# Shaping a nanobody against an Spx/MgsR family protein

A tyrosine sits in a loop just ahead of a short strand on our target, an Spx/MgsR family RNA polymerase-binding regulatory protein from candidate phyla bacteria. That loop, the strand and a neighbouring helix form much of the site for a 126-residue nanobody.

Target sequence: MTTTIYGIPNCQTVQKALKWLDNNNIAYTFWDYKKLGIDKSHLEKWCNMHTWQKVLNQSGMMWRKASPEAKEKVIDQASAIEYMITTPTSIKRPIIESDSKIVIGFNPESYATIFG

Starting nanobody: EVQLLESGGGLVQAGDSLRLSCAASGRTFSVLVMGWFRQAPGKEREFVAAIGPIGSSTYYADSVKGRFTISRDNAKNTVYLQMNSLKPEDTAIYYCAASEISLPSKLRSLSLYSYWGQGTQVTVSS

Computed backbone of the complex, before any changes:
């Protein structure tokens, strides 16, 4: 079982997810996509499994401050991925990828199903 | 690639405190499990403490619980070991270690850690 959790360090929800994984003795690698970025292939995989609307954080401050021109250009998966590559903090966090399963956000019930 | 450099060791008296630092180079510090190990003369290297990525969880050897505190400053890429109430049996070379894999049941094992510092000597006289 290979598990990677993607996020940023100064996010309470990411910290809660890491704590849950630790408490349940789950082996994982943490990927800081603010510092290290994220490539197109990961974003495509996530959007194929969940839709780009679920992967892109459209309810946060970063999205609200984006220019009207940037927002209007994000109309499909390809354009959403281009935006998230250039603005990684617009990606929802955390994202857990375990084998073929992908979970967006901190969801202990989903985590228990995947790892239980 | 991660490089680790310990500092803060020295000669102290029993009951004293010391703070060890381990500076990590590279932009991946926040993703690392950080650990401290020690090796006394004639003994095998043993686990002292570990701290999870971004500082979410801490772990201690029974022999140091209540006396030692591990912490990290992700802005400075540095992990610390605050050692209080030092005893002569704490005398050892202290090594900083790091892993990209977090697994609490394996944090005490040397084999989890891929990156190691050169060590810093702590000597506690009676």
């Amino acid at each position: 079982m290979t598990t990677t959790i993607y996020g940023i360090p100064n996010c309470q929800t990411v910290q809660k997810a890491l704590k849950w994984l630790d408490n349940n003795n789950i082996a994982y690698t943490f990927w800081d996509y603010k510092k290290l970025g994220i490539d197109k292939s990961h974003l495509e995989k996530w959007c194929n499994m969940h839709t780009w609307q679920k992967v892109l954080n459209q309810s946060g401050m970063m999205w609200r401050k984006a220019s009207p021109e940037a927002k209007e250009k994000v109309i499909d998966q390809a354009s959403a991925i281009e935006y998230m590559i250039t603005t990684p903090t617009s990606i929802k966090r955390p994202i857990i990828e375990s084998d073929s399963k992908i979970v967006i956000g901190f969801n202990p019930e989903s985590y228990a199903t995947i790892f239980g | 690639e991660v490089q680790l450099l310990e500092s803060g060791g020295g000669l102290v008296q029993a009951g004293d405190s010391l703070r060890l630092s381990c500076a990590a180079s590279g932009r991946t510090f926040s993703v690392l499990v950080m650990g401290w190990f020690r090796q006394a003369p004639g003994k095998e290297r043993e686990f002292v403490a570990a701290i999870g990525p971004i500082g979410s969880s801490t772990y201690y050897a029974d022999s140091v619980k209540g006396r030692f505190t591990i912490s990290r400053d992700n802005a400075k890429n540095t992990v610390y070991l605050q050692m209080n109430s030092l005893k002569p049996e704490d005398t050892a070379i202290y090594y900083c270690a790091a892993s990209e894999i977090s697994l609490p049941s394996k944090l005490r094992s040397l084999s989890l850690y891929s990156y190691w510092g050169q060590g810093t000597q702590v000597t506690v006289s009676s």

All structures and effects on binding here are computed by a model, and none is measured. Residues are numbered sequentially along each chain, without an antibody numbering scheme. Each round alters the template, meaning the best design so far, in or beside its binding loops, CDR1, CDR2 and CDR3.

## Round 1: R27Q/S30V/Y59H

In the binder's CDR1, R27 has no steady contact and S30 hydrogen-bonds to target D32, while Y59 in CDR2 grazes target D22. Does R27Q/S30V/Y59H cost us anything in binding to the target?

Yes, predicted binding drops, and we keep the starting design. V30 only brushes target T29, F30 and L36, Q27 grazes L36, and H59 has no steady partner. Valine cannot replace serine's hydrogen bond to D32, which may contribute, though the three changes are not separated.

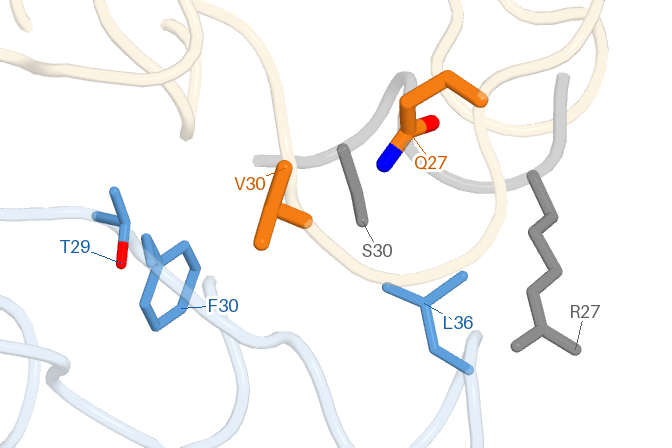
S30V and R27Q near target T29, F30 and L36, with the old binder laid onto the new pose, old side chains in gray, new ones in orange and target residues in blue. Each close-up shows one of several predicted models, with close polar atoms joined by dashes; the text counts only contacts that most of the models share.

## Round 2: V31L/L103P/S105K

V31 in CDR1 rests against target F30. In CDR3, L103 lies on target N25 and A27, and S105 hydrogen-bonds to N25. In terms of binding, is V31L/L103P/S105K an improvement or a regression over the template?

A large predicted regression. The model cannot place this binder reliably, so there are no new contacts to read. Proline may distort CDR3, and the longer leucine and lysine may fit poorly, but these are guesses.

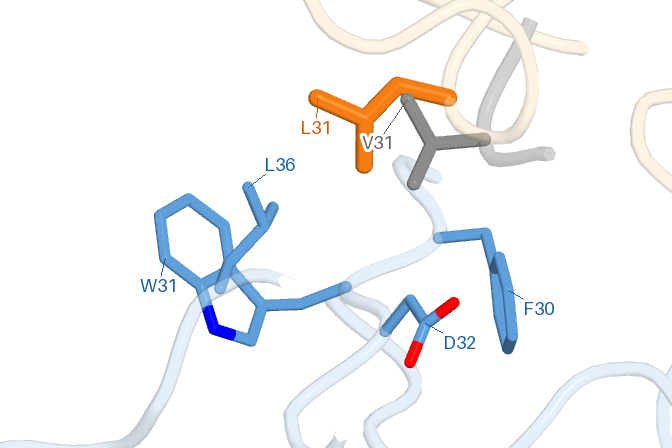
V31L with target F30, W31, D32 and L36.

## Round 3: R27P/E100W/S105T

Binder R27 has no steady partner, E100 in CDR3 skims target Y28 and T29, and S105 hydrogen-bonds to target N25. What is the net effect on binding of R27P/E100W/S105T?

A net loss in predicted binding. P27 now meets target L36, while W100 still only skims the surface despite its size. T105 touches target N25 without the hydrogen bonds, and binder L103 slips off N25. The missing bonds are a plausible cause: threonine keeps a hydroxyl, but its extra methyl may spoil the geometry.

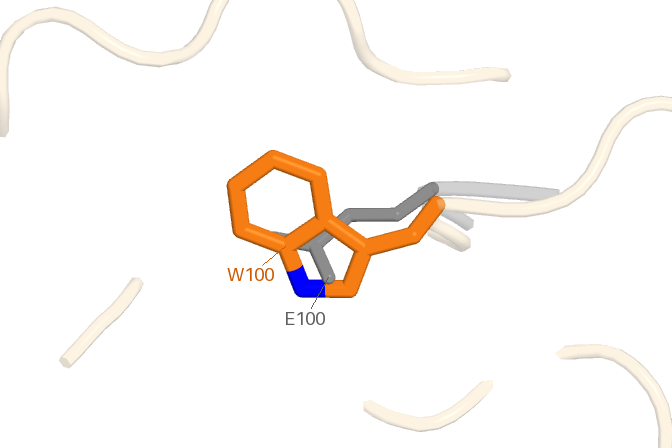
E100W, with no target residue near enough to draw.

## Round 4: S102F

S102 in CDR3 lies against target Y28, pairing with it backbone to backbone and making a further hydrogen bond. Does S102F cost us anything in binding?

Yes, the predicted cost is large. No dependable pose emerges, so contacts cannot explain it. One possibility is that a phenyl ring is too bulky where the two backbones come so close.

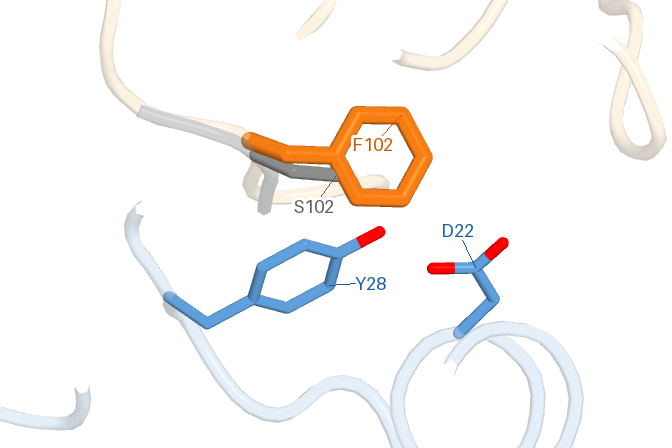
S102F with target D22 and Y28.

## Round 5: P104A

P104 in CDR3 sits against target D22, on the helix, and N25, in the loop after it. Is P104A an improvement or a regression in binding?

A predicted improvement, and P104A joins the template. A104 touches only D22, and binder S56 loses its hydrogen bond to that residue, so the contacts do not explain the gain. Removing proline's rigid ring may let CDR3 settle more comfortably.

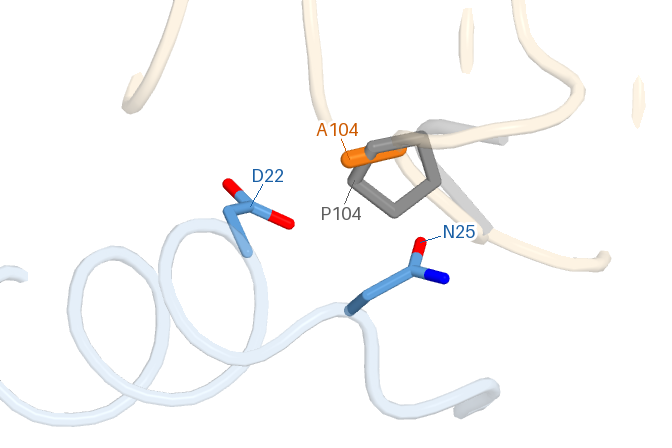
P104A with target D22 and N25.

## Round 6: E100D/L103E/A104P

Binder E100 skims target Y28 and T29, L103 covers target N25 and A27, and A104 touches target D22. What is the net effect on binding when the template takes on E100D/L103E/A104P?

A large net loss, as modelled. D100 remains peripheral and P104 regains its earlier contacts, but E103 keeps only target A27, and binder S105 loses its hydrogen bonds to N25. Restoring proline undoes a favorable change, and a charged glutamate probably replaces leucine's nonpolar surface poorly.

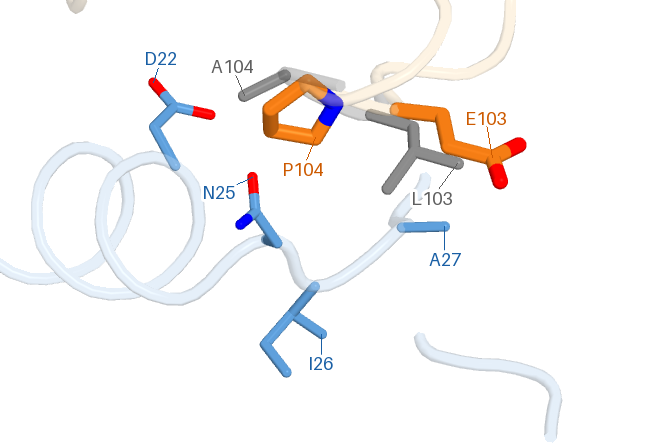
A104P and L103E with target D22, N25, I26 and A27.

## Round 7: G52K/L103S/A104P

G52 in CDR2 has no steady contact, while binder L103 and A104 lie along target N25, A27 and D22. Does G52K/L103S/A104P cost us anything in binding?

Yes, computed binding falls sharply. K52 forms a salt bridge with target D22, which P104 also touches, but S103 reaches only A27. Binder S30, P53 and S56 lose contacts with target D32, F30 and L18, respectively. Fitting in the lysine may displace the loops, and the salt bridge does not rescue this combination.

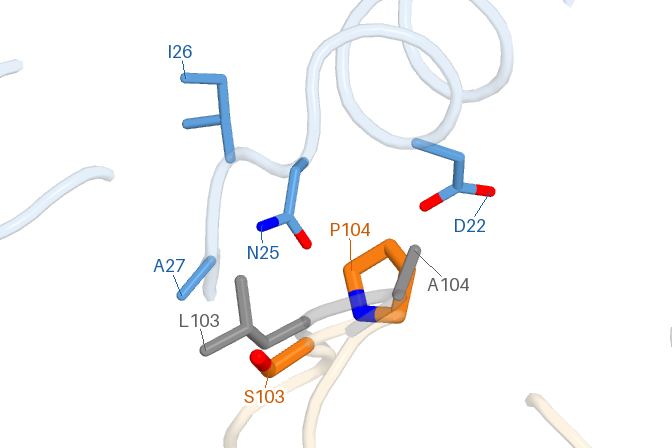
A104P and L103S with target D22, N25, I26 and A27.

## Round 8: S102F

In the template carrying P104A, binder S102 still rests on target Y28 and pairs with its backbone. Is S102F an improvement or a regression in this setting?

A large regression in predicted binding. F102 keeps the backbone bond and presses against target D22 and Y28, while binder A104 loses its contact with D22. The ring appears to gain its place at its neighbour's expense.

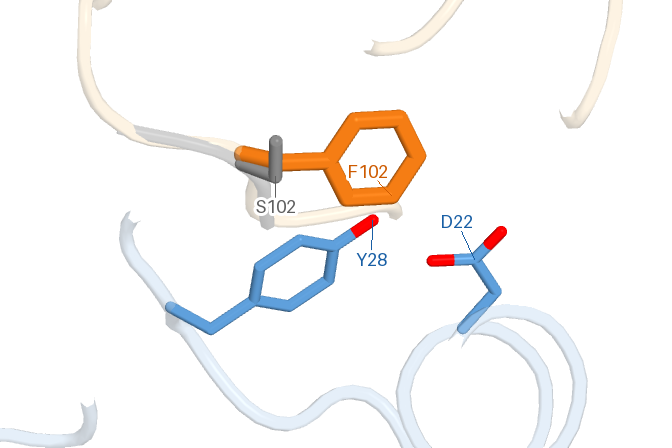
S102F beside target D22 and Y28.

## Round 9: S30T/I54L/S105E

Binder S30 and S105 hydrogen-bond to target D32 and N25, respectively. I54 in CDR2 nestles among target P9, Q15, L18 and F30. What is the net effect on binding of S30T/I54L/S105E?

A predicted net loss. T30 trades the D32 bond for contact with target T29, and L54 no longer reaches Q15. E105 lies against N25 and keeps the backbone hydrogen bond but loses the other. The lost polar contacts could account for the result, though no change is tested alone here.

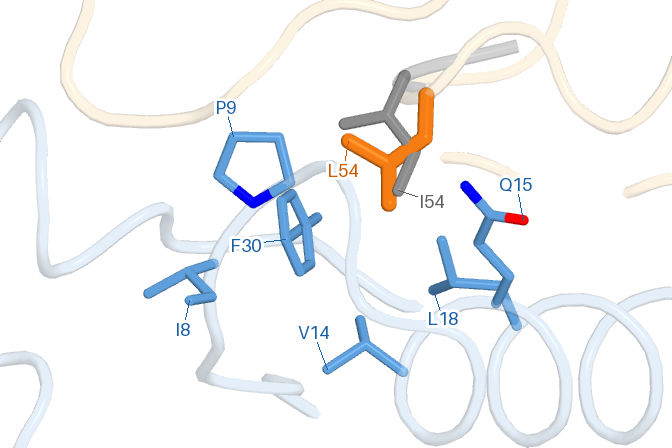
I54L among target I8, P9, V14, Q15, L18 and F30.

## Round 10: L112F

L112 lies late in CDR3 and has no lasting contact with the target. Does L112F cost us anything in binding?

No cost; predicted binding holds, and the template keeps leucine. F112 also stays off the target, which probably explains the tolerance. Binder P53 picks up a contact with target Y28, to no evident benefit.

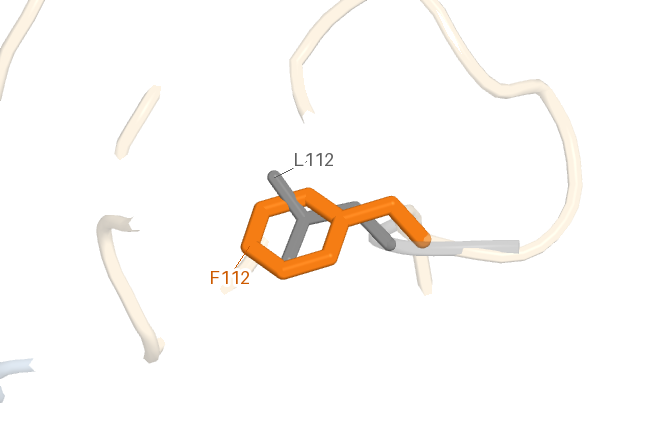
L112F, with no target residue near enough to draw.

## Round 11: I54L

Binder I54 occupies the mostly nonpolar patch formed by target P9, Q15, L18 and F30. Is I54L alone an improvement or a regression in binding?

Neither; it is predicted to perform on par, and isoleucine stays. L54 gives up Q15 but holds P9, L18 and F30, suggesting that either aliphatic shape suits the patch. This points toward S30T, S105E or the combination as the trouble in round 9.

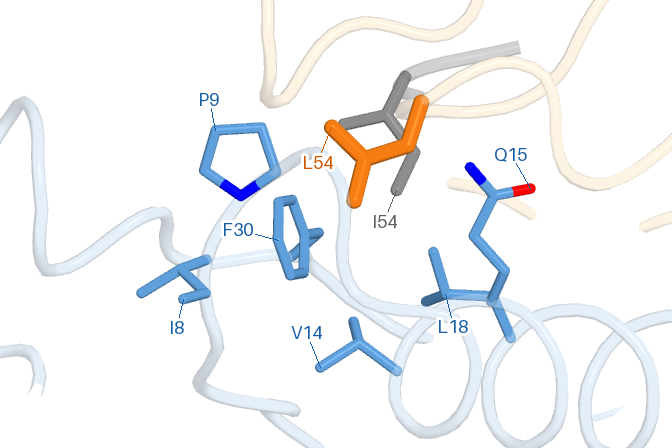
I54L with target I8, P9, V14, Q15, L18 and F30.

## Round 12: S30E/G55L/I101V

Binder S30 hydrogen-bonds to target D32, G55 in CDR2 has no steady partner, and I101 in CDR3 grazes target Y28 and T29. What is the net effect on binding of S30E/G55L/I101V?

A net gain in predicted binding, and all three changes enter the template. L55 lies across target Q15, L18 and K19 on the helix. V101 makes only glancing contacts, and E30 puts a negative charge near target D32, which would normally repel it. Binder T28, P53 and I54 lose contacts with target L36, F30 and Q15, respectively. New nonpolar packing by L55 is the likeliest source of the gain, but no variant isolates it.

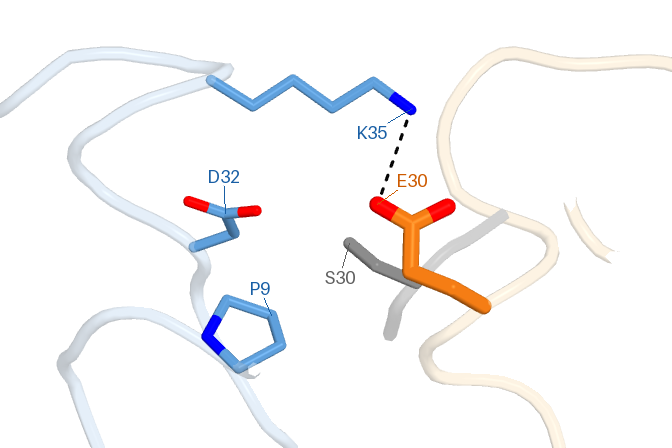
S30E with target P9, D32 and K35.

## Round 13: S56G/E100T/S102F

S56 in CDR2 now has no steady contact, binder E100 skims target Y28 and T29, and S102 pairs with the Y28 backbone. Does S56G/E100T/S102F cost us anything in binding?

Yes, binding is expected to weaken. G56 and T100 engage the target no more than their predecessors, while F102 keeps its hold on Y28 and adds contact with target D22. Its earlier results make phenylalanine the main suspect.

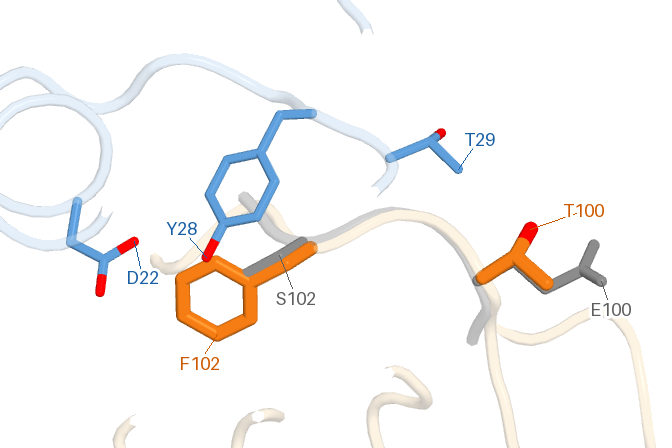
S102F and E100T with target D22, Y28 and T29.

## Round 14: S102F

Binder S102 sits against target Y28, backbone bonded to backbone. Is S102F by itself an improvement or a regression over the current template?

A predicted regression, so this change is enough to cause a loss without its round 13 companions. F102 again contacts target D22 and Y28 with the backbone bond intact, and binder V101 settles onto target T29. The added contacts do not explain a loss, but the ring may strain the loop or shield D22 from water.

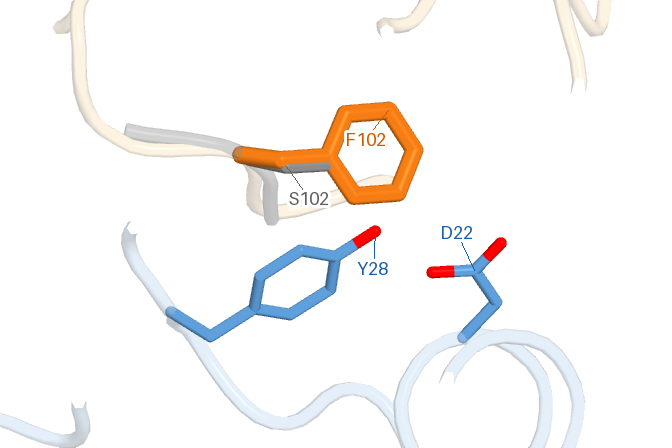
S102F next to target D22 and Y28.

## Round 15: S105Y

Binder S105 hydrogen-bonds to target N25, partly through backbone atoms. What is the net effect on binding of S105Y?

A net loss in computed binding. Y105 leans on N25 without the hydrogen bonds. Elsewhere, binder A104 regains target D22, and binder R27 loses a backbone hydrogen bond to target K35. Tyrosine's hydroxyl probably sits too far out to do serine's job, consistent with the losses in every other variant that replaces S105.

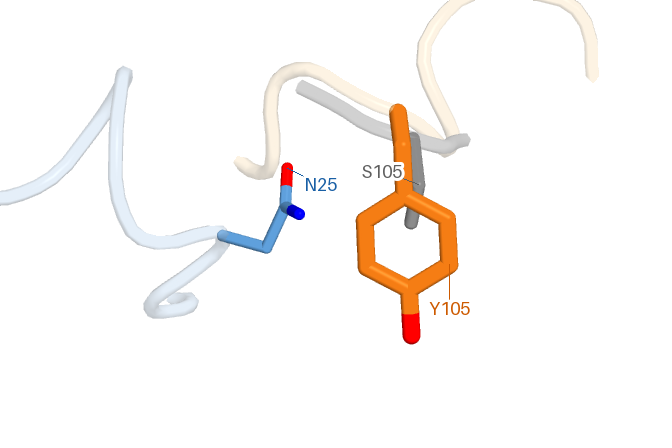
S105Y with target N25.

## Round 16: E100T

Binder E100 makes only light contact with target Y28 and T29. Does E100T cost us anything in binding?

No cost; modelled binding is about the same, and the template is unchanged. T100 skims the same residues, while binder T28 and E30 gain contacts with target L36 and P9, respectively. The charge at position 100 seems to matter little.

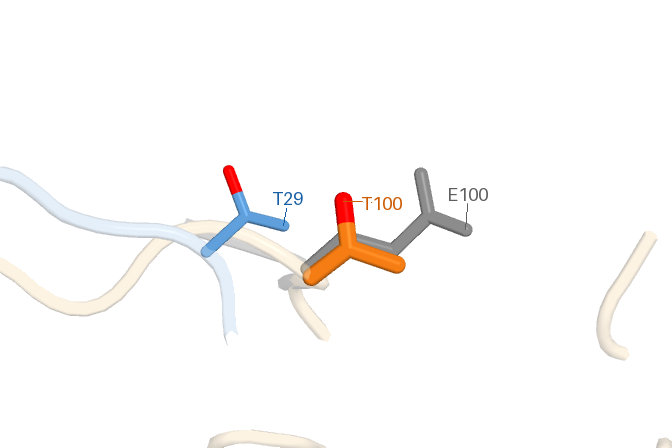
E100T with target T29.

## The design with S30E/G55L/I101V/P104A

The best design overall is the round 12 template, which includes P104A from round 5. It is predicted to bind far better than the starting nanobody, and its interface is modelled with confidence.

Final sequence: EVQLLESGGGLVQAGDSLRLSCAASGRTFEVLVMGWFRQAPGKEREFVAAIGPILSSTYYADSVKGRFTISRDNAKNTVYLQMNSLKPEDTAIYYCAASEVSLASKLRSLSLYSYWGQGTQVTVSS

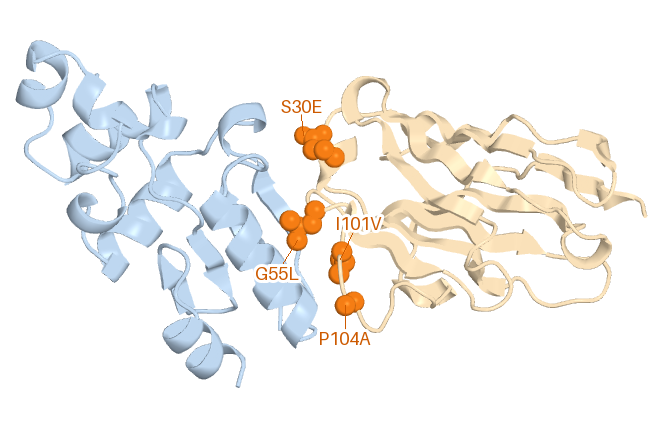
The whole final complex, with the target in pale blue, the binder in pale orange and side chains that differ from the start as orange spheres.

## What this target wants from a binder

The predictions favor aliphatic side chains against the target's helix and strand. Binder V31 meets target F30, isoleucine or leucine at 54 covers target P9, L18 and F30, and L55 reaches target Q15, L18 and K19. At the edge, binder R27 makes a backbone hydrogen bond to target K35 and rests on L36. E30 and V101 arrive together with L55, so their own value is unknown.

Along the target's loop, the predictions favor small residues around one leucine: serine at 102 for backbone pairing with target Y28, leucine at 103 across target N25, I26 and A27, alanine at 104, and serine at 105 for hydrogen bonds to N25. Binder positions 100 and 112 look more forgiving, accepting threonine and phenylalanine, respectively.

The predictions argue against phenylalanine at 102, proline at 104 and larger replacements for S105. Proline or polar residues at 103 also look unfavorable, although they appear only alongside other changes.